# Reviewing nanobody substitutions against Immunity protein 74

A loop arginine supplies the lone positive charge in this site on Immunity protein 74 from Microbulbifer. The site also takes in a loop with adjacent leucines and strands bearing glutamates.

Target sequence: MIKEIARGHIVLQTEHGTVTILGEALLPGYGSPDFIAYENSINEWDEPKGELIGCDLKKKILRQLLSDAKERNIKIEIE

Starting nanobody (VHH) sequence: QVQLVESGGGLVQPGGSLRLSCAASGFTLSNHAMSWVRQAPGEGFEWVSSILRSGRVYDGDSAKGRFTTSRDDAKNTLYLQMSNLQPEDTGVYYCATLINGSNGKPEMSWGQGTQVTVSS

Predicted structure:
Amino acid sequence: MIKEIARGHIVLQTEHGTVTILGEALLPGYGSPDFIAYENSINEWDEPKGELIGCDLKKKILRQLLSDAKERNIKIEIE
Amino acid sequence: QVQLVESGGGLVQPGGSLRLSCAASGFTLSNHAMSWVRQAPGEGFEWVSSILRSGRVYDGDSAKGRFTTSRDDAKNTLYLQMSNLQPEDTGVYYCATLINGSNGKPEMSWGQGTQVTVSS
Repeated sequence: MIKEIARGHIVLQTEHGTVTILGEALLPGYGSPDFIAYENSINEWDEPKGELIGCDLKKKILRQLLSDAKERNIKIEIE
Repeated sequence: QVQLVESGGGLVQPGGSLRLSCAASGFTLSNHAMSWVRQAPGEGFEWVSSILRSGRVYDGDSAKGRFTTSRDDAKNTLYLQMSNLQPEDTGVYYCATLINGSNGKPEMSWGQGTQVTVSS
């Protein structure tokens, strides 16, 4: 679940761990996303600290981020 | 302290053009996504556009095909080039950004605005 949305990152809690995803928050506007998440920032878990995130888990993280954001009516675009 | 100052507004005839500027101080523009919003008299705020740190732009319906948003990070300045202006574009134009709030959550910061009036 999304634990935090800051100006420059999102903290996401998953069943495999907690990860910080870098990005940019935008002002709300029809036709723009609310947040741009940088896929290339998804490399290591915050918890368990320092463990690498493999390609398969990265895909799961992105799917969960988009699903959790949709439940909160938050428009996220992945770059 | 964070400060945004809009300028460049004025009176123009329908079909005319204006270039708005937003001077930022107290923070580094290149670290922020920036937006233009506007407010017609007696109306709520309307989002006009947003520009990412990369320079990528998202336009609202009012901006598409007529307005160009740009940034000059060296001058710490945001721009809105408006063309083919119509009376319904009349209003106060603000530049805005998100900053870190006291509770860690993003908060909006904006300037005092610049008046644009489109009238014969």

Every structure and effect described here comes from a computational prediction, and none is measured. Each mutant is made from and compared with the baseline, the best design up to that point.

## Y58→D

Binder Y58, in CDR2, lies against target L26, S32 and P33 and hydrogen-bonds to target E77. Aspartate here ranks lower. The mutant cannot be placed reliably, but repulsion from E77 is a plausible cause.

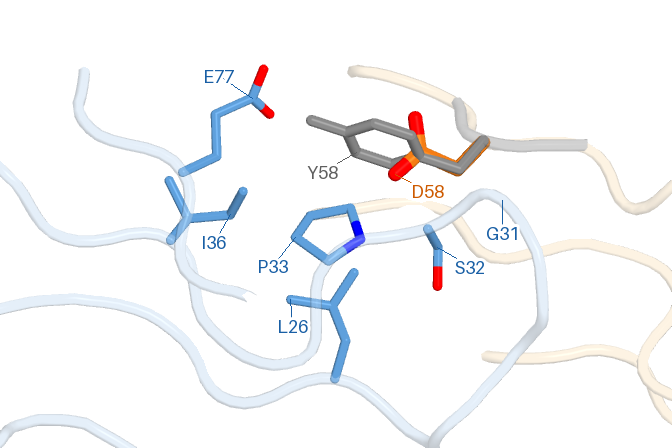
Y58→D overlaid on the baseline pose, with the old side chain gray, the new one orange and target residues, including L26, P33 and E77, blue. In every panel, a dashed line is a polar contact in that particular model; the description keeps to bonds found in a majority of the models.

## Y58→P

Proline replaces the same tyrosine, removing its ring and hydroxyl. The ranking is essentially unchanged, and Y58 stays. P58 has no consistent partner, but binder F45 meets target Y30 and binder W47 forms a backbone hydrogen bond with it. These framework contacts may offset the lost packing around target L26.

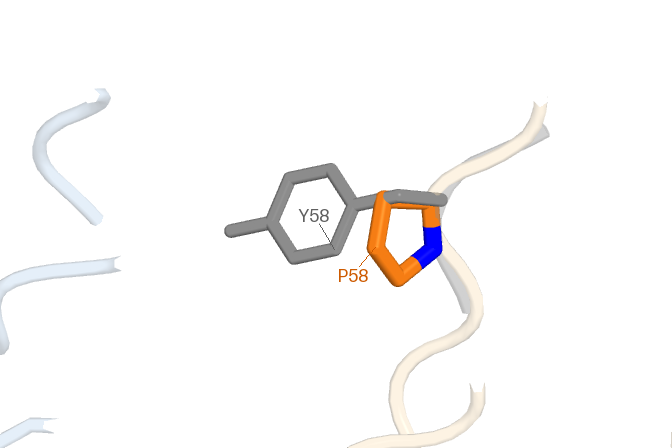
Y58→P with the baseline binder overlaid on the new pose and no target residue near enough to draw.

## H32→Y + A33→L + M108→Y

Binder H32 rests on target R7, binder A33 grazes target E24, A25 and L26, and binder M108 covers target L27. Enlarging all three is strongly disfavored by the calculation. No dependable pose emerges; crowding is possible, but no single substitution can be blamed.

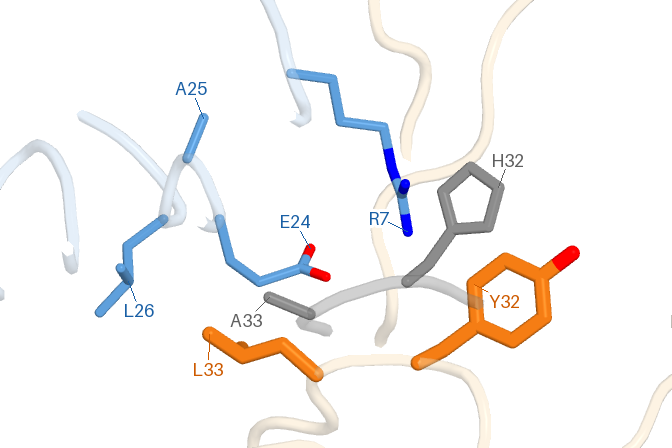
A33→L and H32→Y beside target R7, E24, A25 and L26.

## L52→T

In CDR2, binder L52 sits against target L26 and I36. Threonine brings a large predicted gain and enters the baseline. T52 keeps the I36 contact, binder A33 now settles against L26, and binder W47 loses target Y30. The shorter side chain may let CDR1 fit more closely around the target leucine.

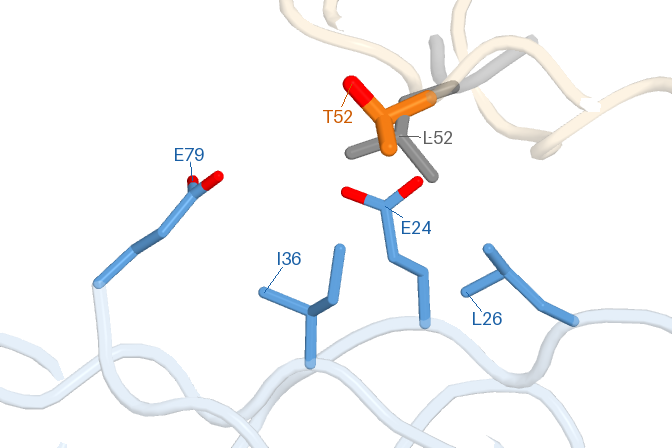
L52→T among target E24, L26, I36 and E79.

## L98→I

Binder L98, in CDR3, spans target A25, L26 and L27. Its isomer ranks about level and is not adopted. I98 trades L26 for target R7 while binder A96 picks up L27, apparently an even exchange.

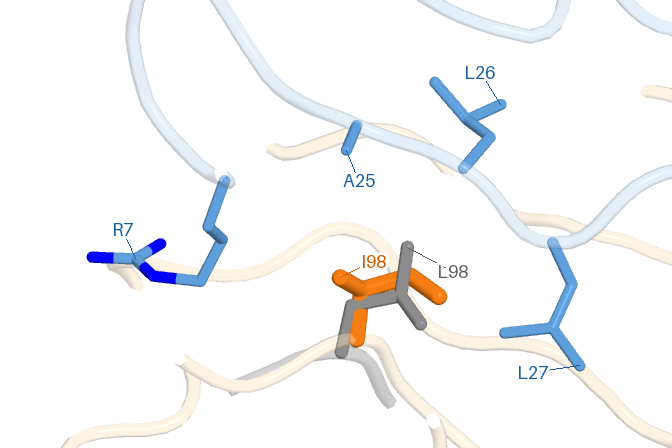
L98→I with target R7, A25, L26 and L27.

## N100→I

Binder N100, also in CDR3, only brushes target R7. Isoleucine is predicted to destabilize the complex severely. With no trustworthy pose, contacts cannot be compared, though a branched hydrocarbon is probably a poor neighbor for the arginine's charged tip.

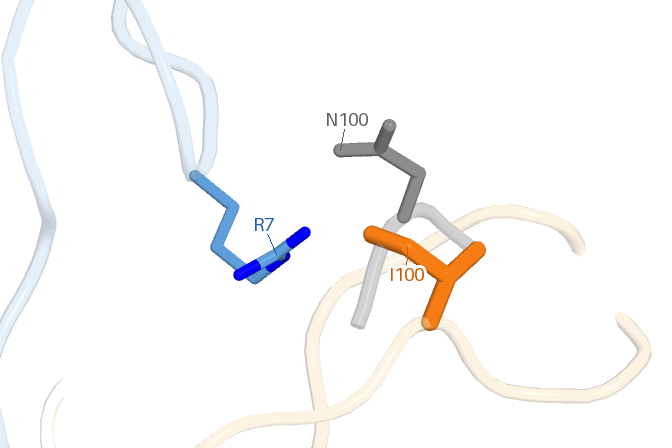
N100→I next to target R7.

## Y58→R

Arginine replaces the binder tyrosine that contacts target L26, S32, P33 and E77. The result is a predicted loss. R58 forms a salt bridge with E77, but binder R56 loses its own and the ring's packing disappears. Target Y30 gains framework contacts, as with proline, so the added charge may be the difference, competing for an already paired glutamate.

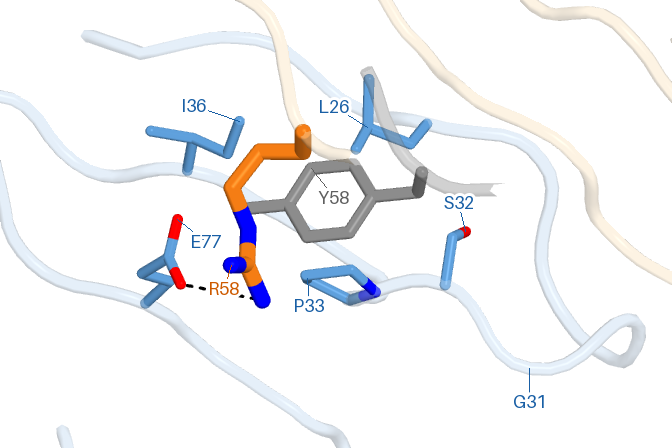
Y58→R near target L26, S32, P33 and E77.

## M108→Q

At the end of CDR3, binder M108 leans on target L27. Glutamine is favored by the calculation and is carried forward. Q108 touches L27 only lightly, while binder A96 now closes against it. The leucine may sit more comfortably this way, or a polar side chain may better suit a partly exposed position.

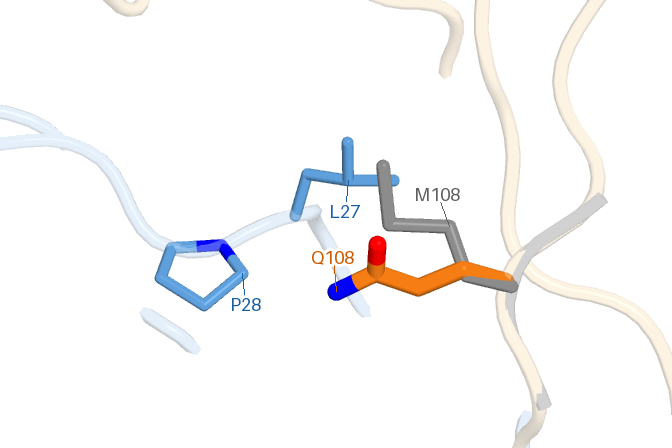
M108→Q alongside target L27 and P28.

## A33→R + S35→Y + T97→I

Binder A33 contacts target L26, while binder S35 and, marginally, T97 meet target L27. This mutant ranks far lower and has no reliable pose. Bulky residues may leave the target leucines too little room, although the individual effects cannot be separated.

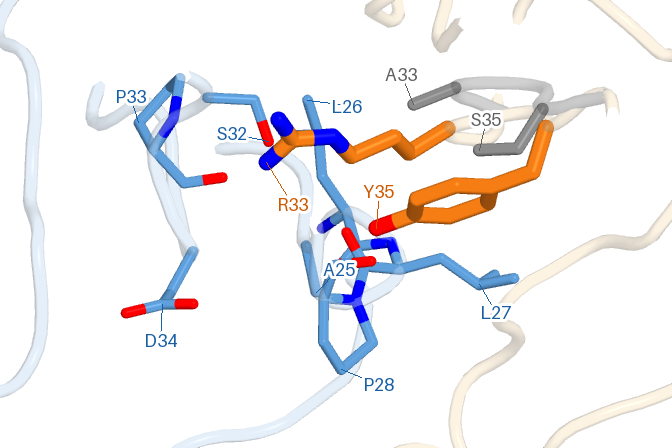
S35→Y and A33→R overlaid on the baseline pose, with target residues including L26, L27 and S32.

## G104→L

Binder G104, in CDR3, just reaches target A6. Leucine is expected to reduce affinity. It finds no lasting partner, although contacts appear elsewhere, including a salt bridge from binder R56 to target E79. The contacts do not explain the loss.

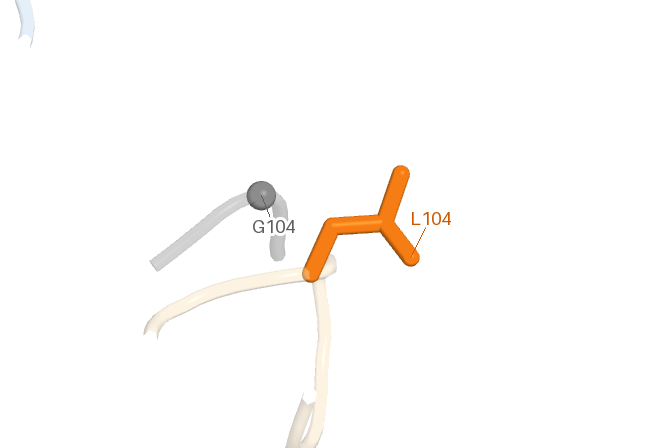
G104→L, with no target residue close enough to show.

## N31→S + V57→T + N100→D

Binder N31 makes a backbone hydrogen bond to target R7, binder V57 has no regular target contact, and binder N100 skims R7. Together the substitutions are predicted to stabilize the complex, and all three join the baseline. S31 preserves the hydrogen bond, T57 remains uninvolved, and D100 forms a salt bridge with R7. That charge pair is an attractive explanation, but this mutant does not isolate it.

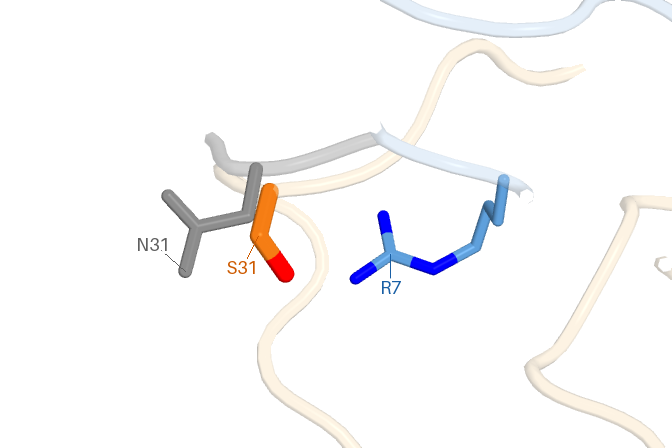
N31→S beside target R7.

## S35→T

Binder S35, in CDR1, lies against target L27. Adding a methyl group makes little predicted difference, so serine remains. T35 still meets L27, and new contacts with target P28, Y30 and G31 seem to balance those lost at target L26, G29 and I36.

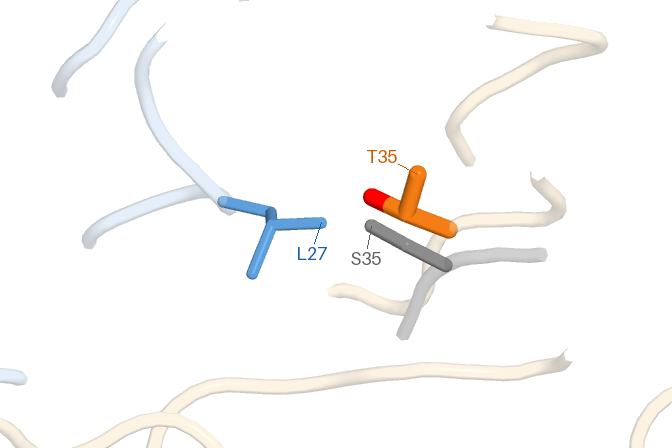
S35→T with target L27.

## S50→T

Binder S50, in CDR2, makes glancing contact with target L26, L27 and S32. The calculation disfavors threonine here. T50 presses against L26 with no other contact changes, which leaves the loss unexplained; the space may simply be tight.

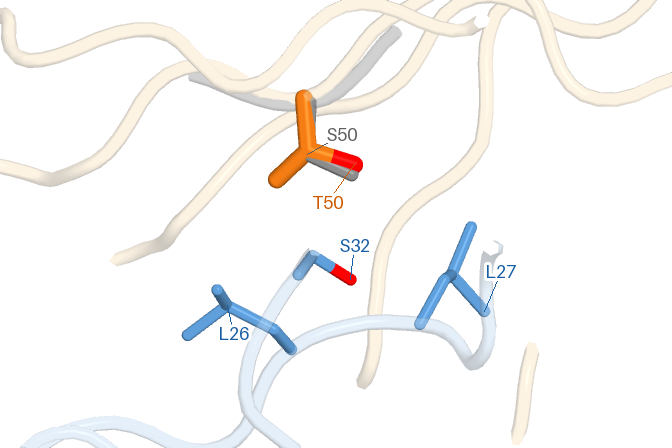
S50→T near target L26, L27 and S32.

## G104→D

In this baseline, binder G104 lightly touches target I5 and A6. Aspartate leaves the ranking about where it is and is not kept. D104 contacts target E4, placing like charges close together. Solvent at the interface edge could soften that repulsion.

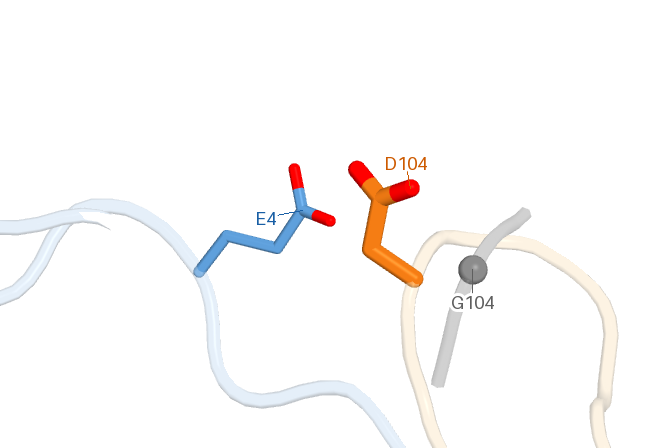
G104→D next to target E4.

## D100→M

Methionine replaces binder D100, the salt-bridge partner of target R7. A large predicted loss follows. M100 scarcely reaches R7, and binder S31 and H32 lose their hold on it too, while binder A33 shifts from target L26 to E24. The aspartate therefore appears to help position the arginine against CDR1.

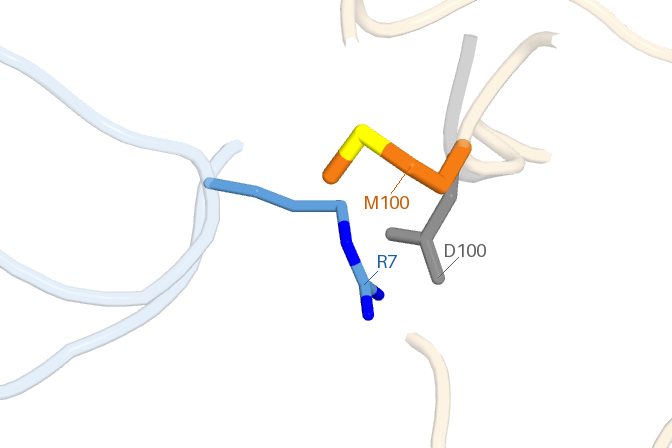
D100→M and target R7, with the baseline binder overlaid on the new pose.

## G104→L revisited

Leucine again replaces binder G104, near target I5 and A6, now in a binder carrying S31, T57 and D100. This time the predicted effect is neutral, and glycine stays. L104 rests on target E4, a contact that may offset whatever leucine costs in the earlier background.

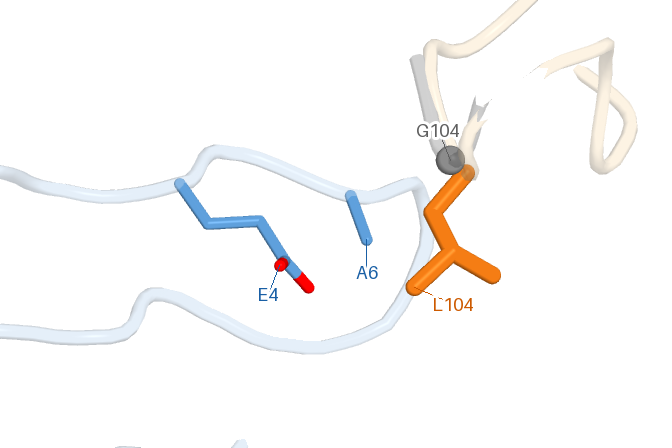
G104→L with target E4 and A6.

## N31→S + L52→T + V57→T + N100→D + M108→Q

The best design overall combines these five substitutions. It ranks far higher than the start, and its interface is predicted with confidence.

Final sequence: QVQLVESGGGLVQPGGSLRLSCAASGFTLSSHAMSWVRQAPGEGFEWVSSITRSGRTYDGDSAKGRFTTSRDDAKNTLYLQMSNLQPEDTGVYYCATLIDGSNGKPEQSWGQGTQVTVSS

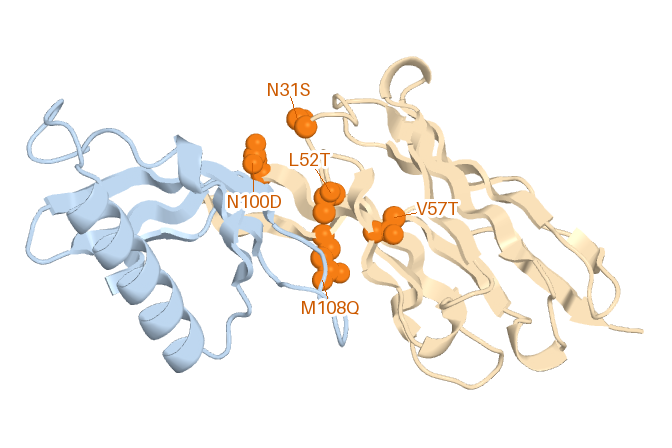
The final complex, with the target pale blue, the binder pale orange and the substituted side chains as orange spheres.

## What the predictions favor

At target R7, the predictions favor aspartate at binder position 100, supported by the backbone hydrogen bond from binder S31 and packing from H32. Both hydrophobic residues tried at 100 give large predicted losses.

Target L26, L27 and I36 form the hydrophobic center, met by binder L98 and the small residues A33, S35, T52 and A96. Threonine is strongly preferred to leucine at binder position 52, and glutamine to methionine at 108, where it contacts L27 in the final model. Isoleucine at 98 and threonine at 35 are tolerated.

Target E77 pairs with binder R56 and Y58. Proline at 58 ranks similarly in the starting background, but both charged replacements are disfavored. Binder R53 on target E24, framework W47 on target G29 and S32, and binder P106 on target A6 complete the interface and remain untested.

The calculations argue against threonine at binder position 50 and against adding bulk at several positions around the target leucines at once. Neither replacement at binder position 104 improves on glycine.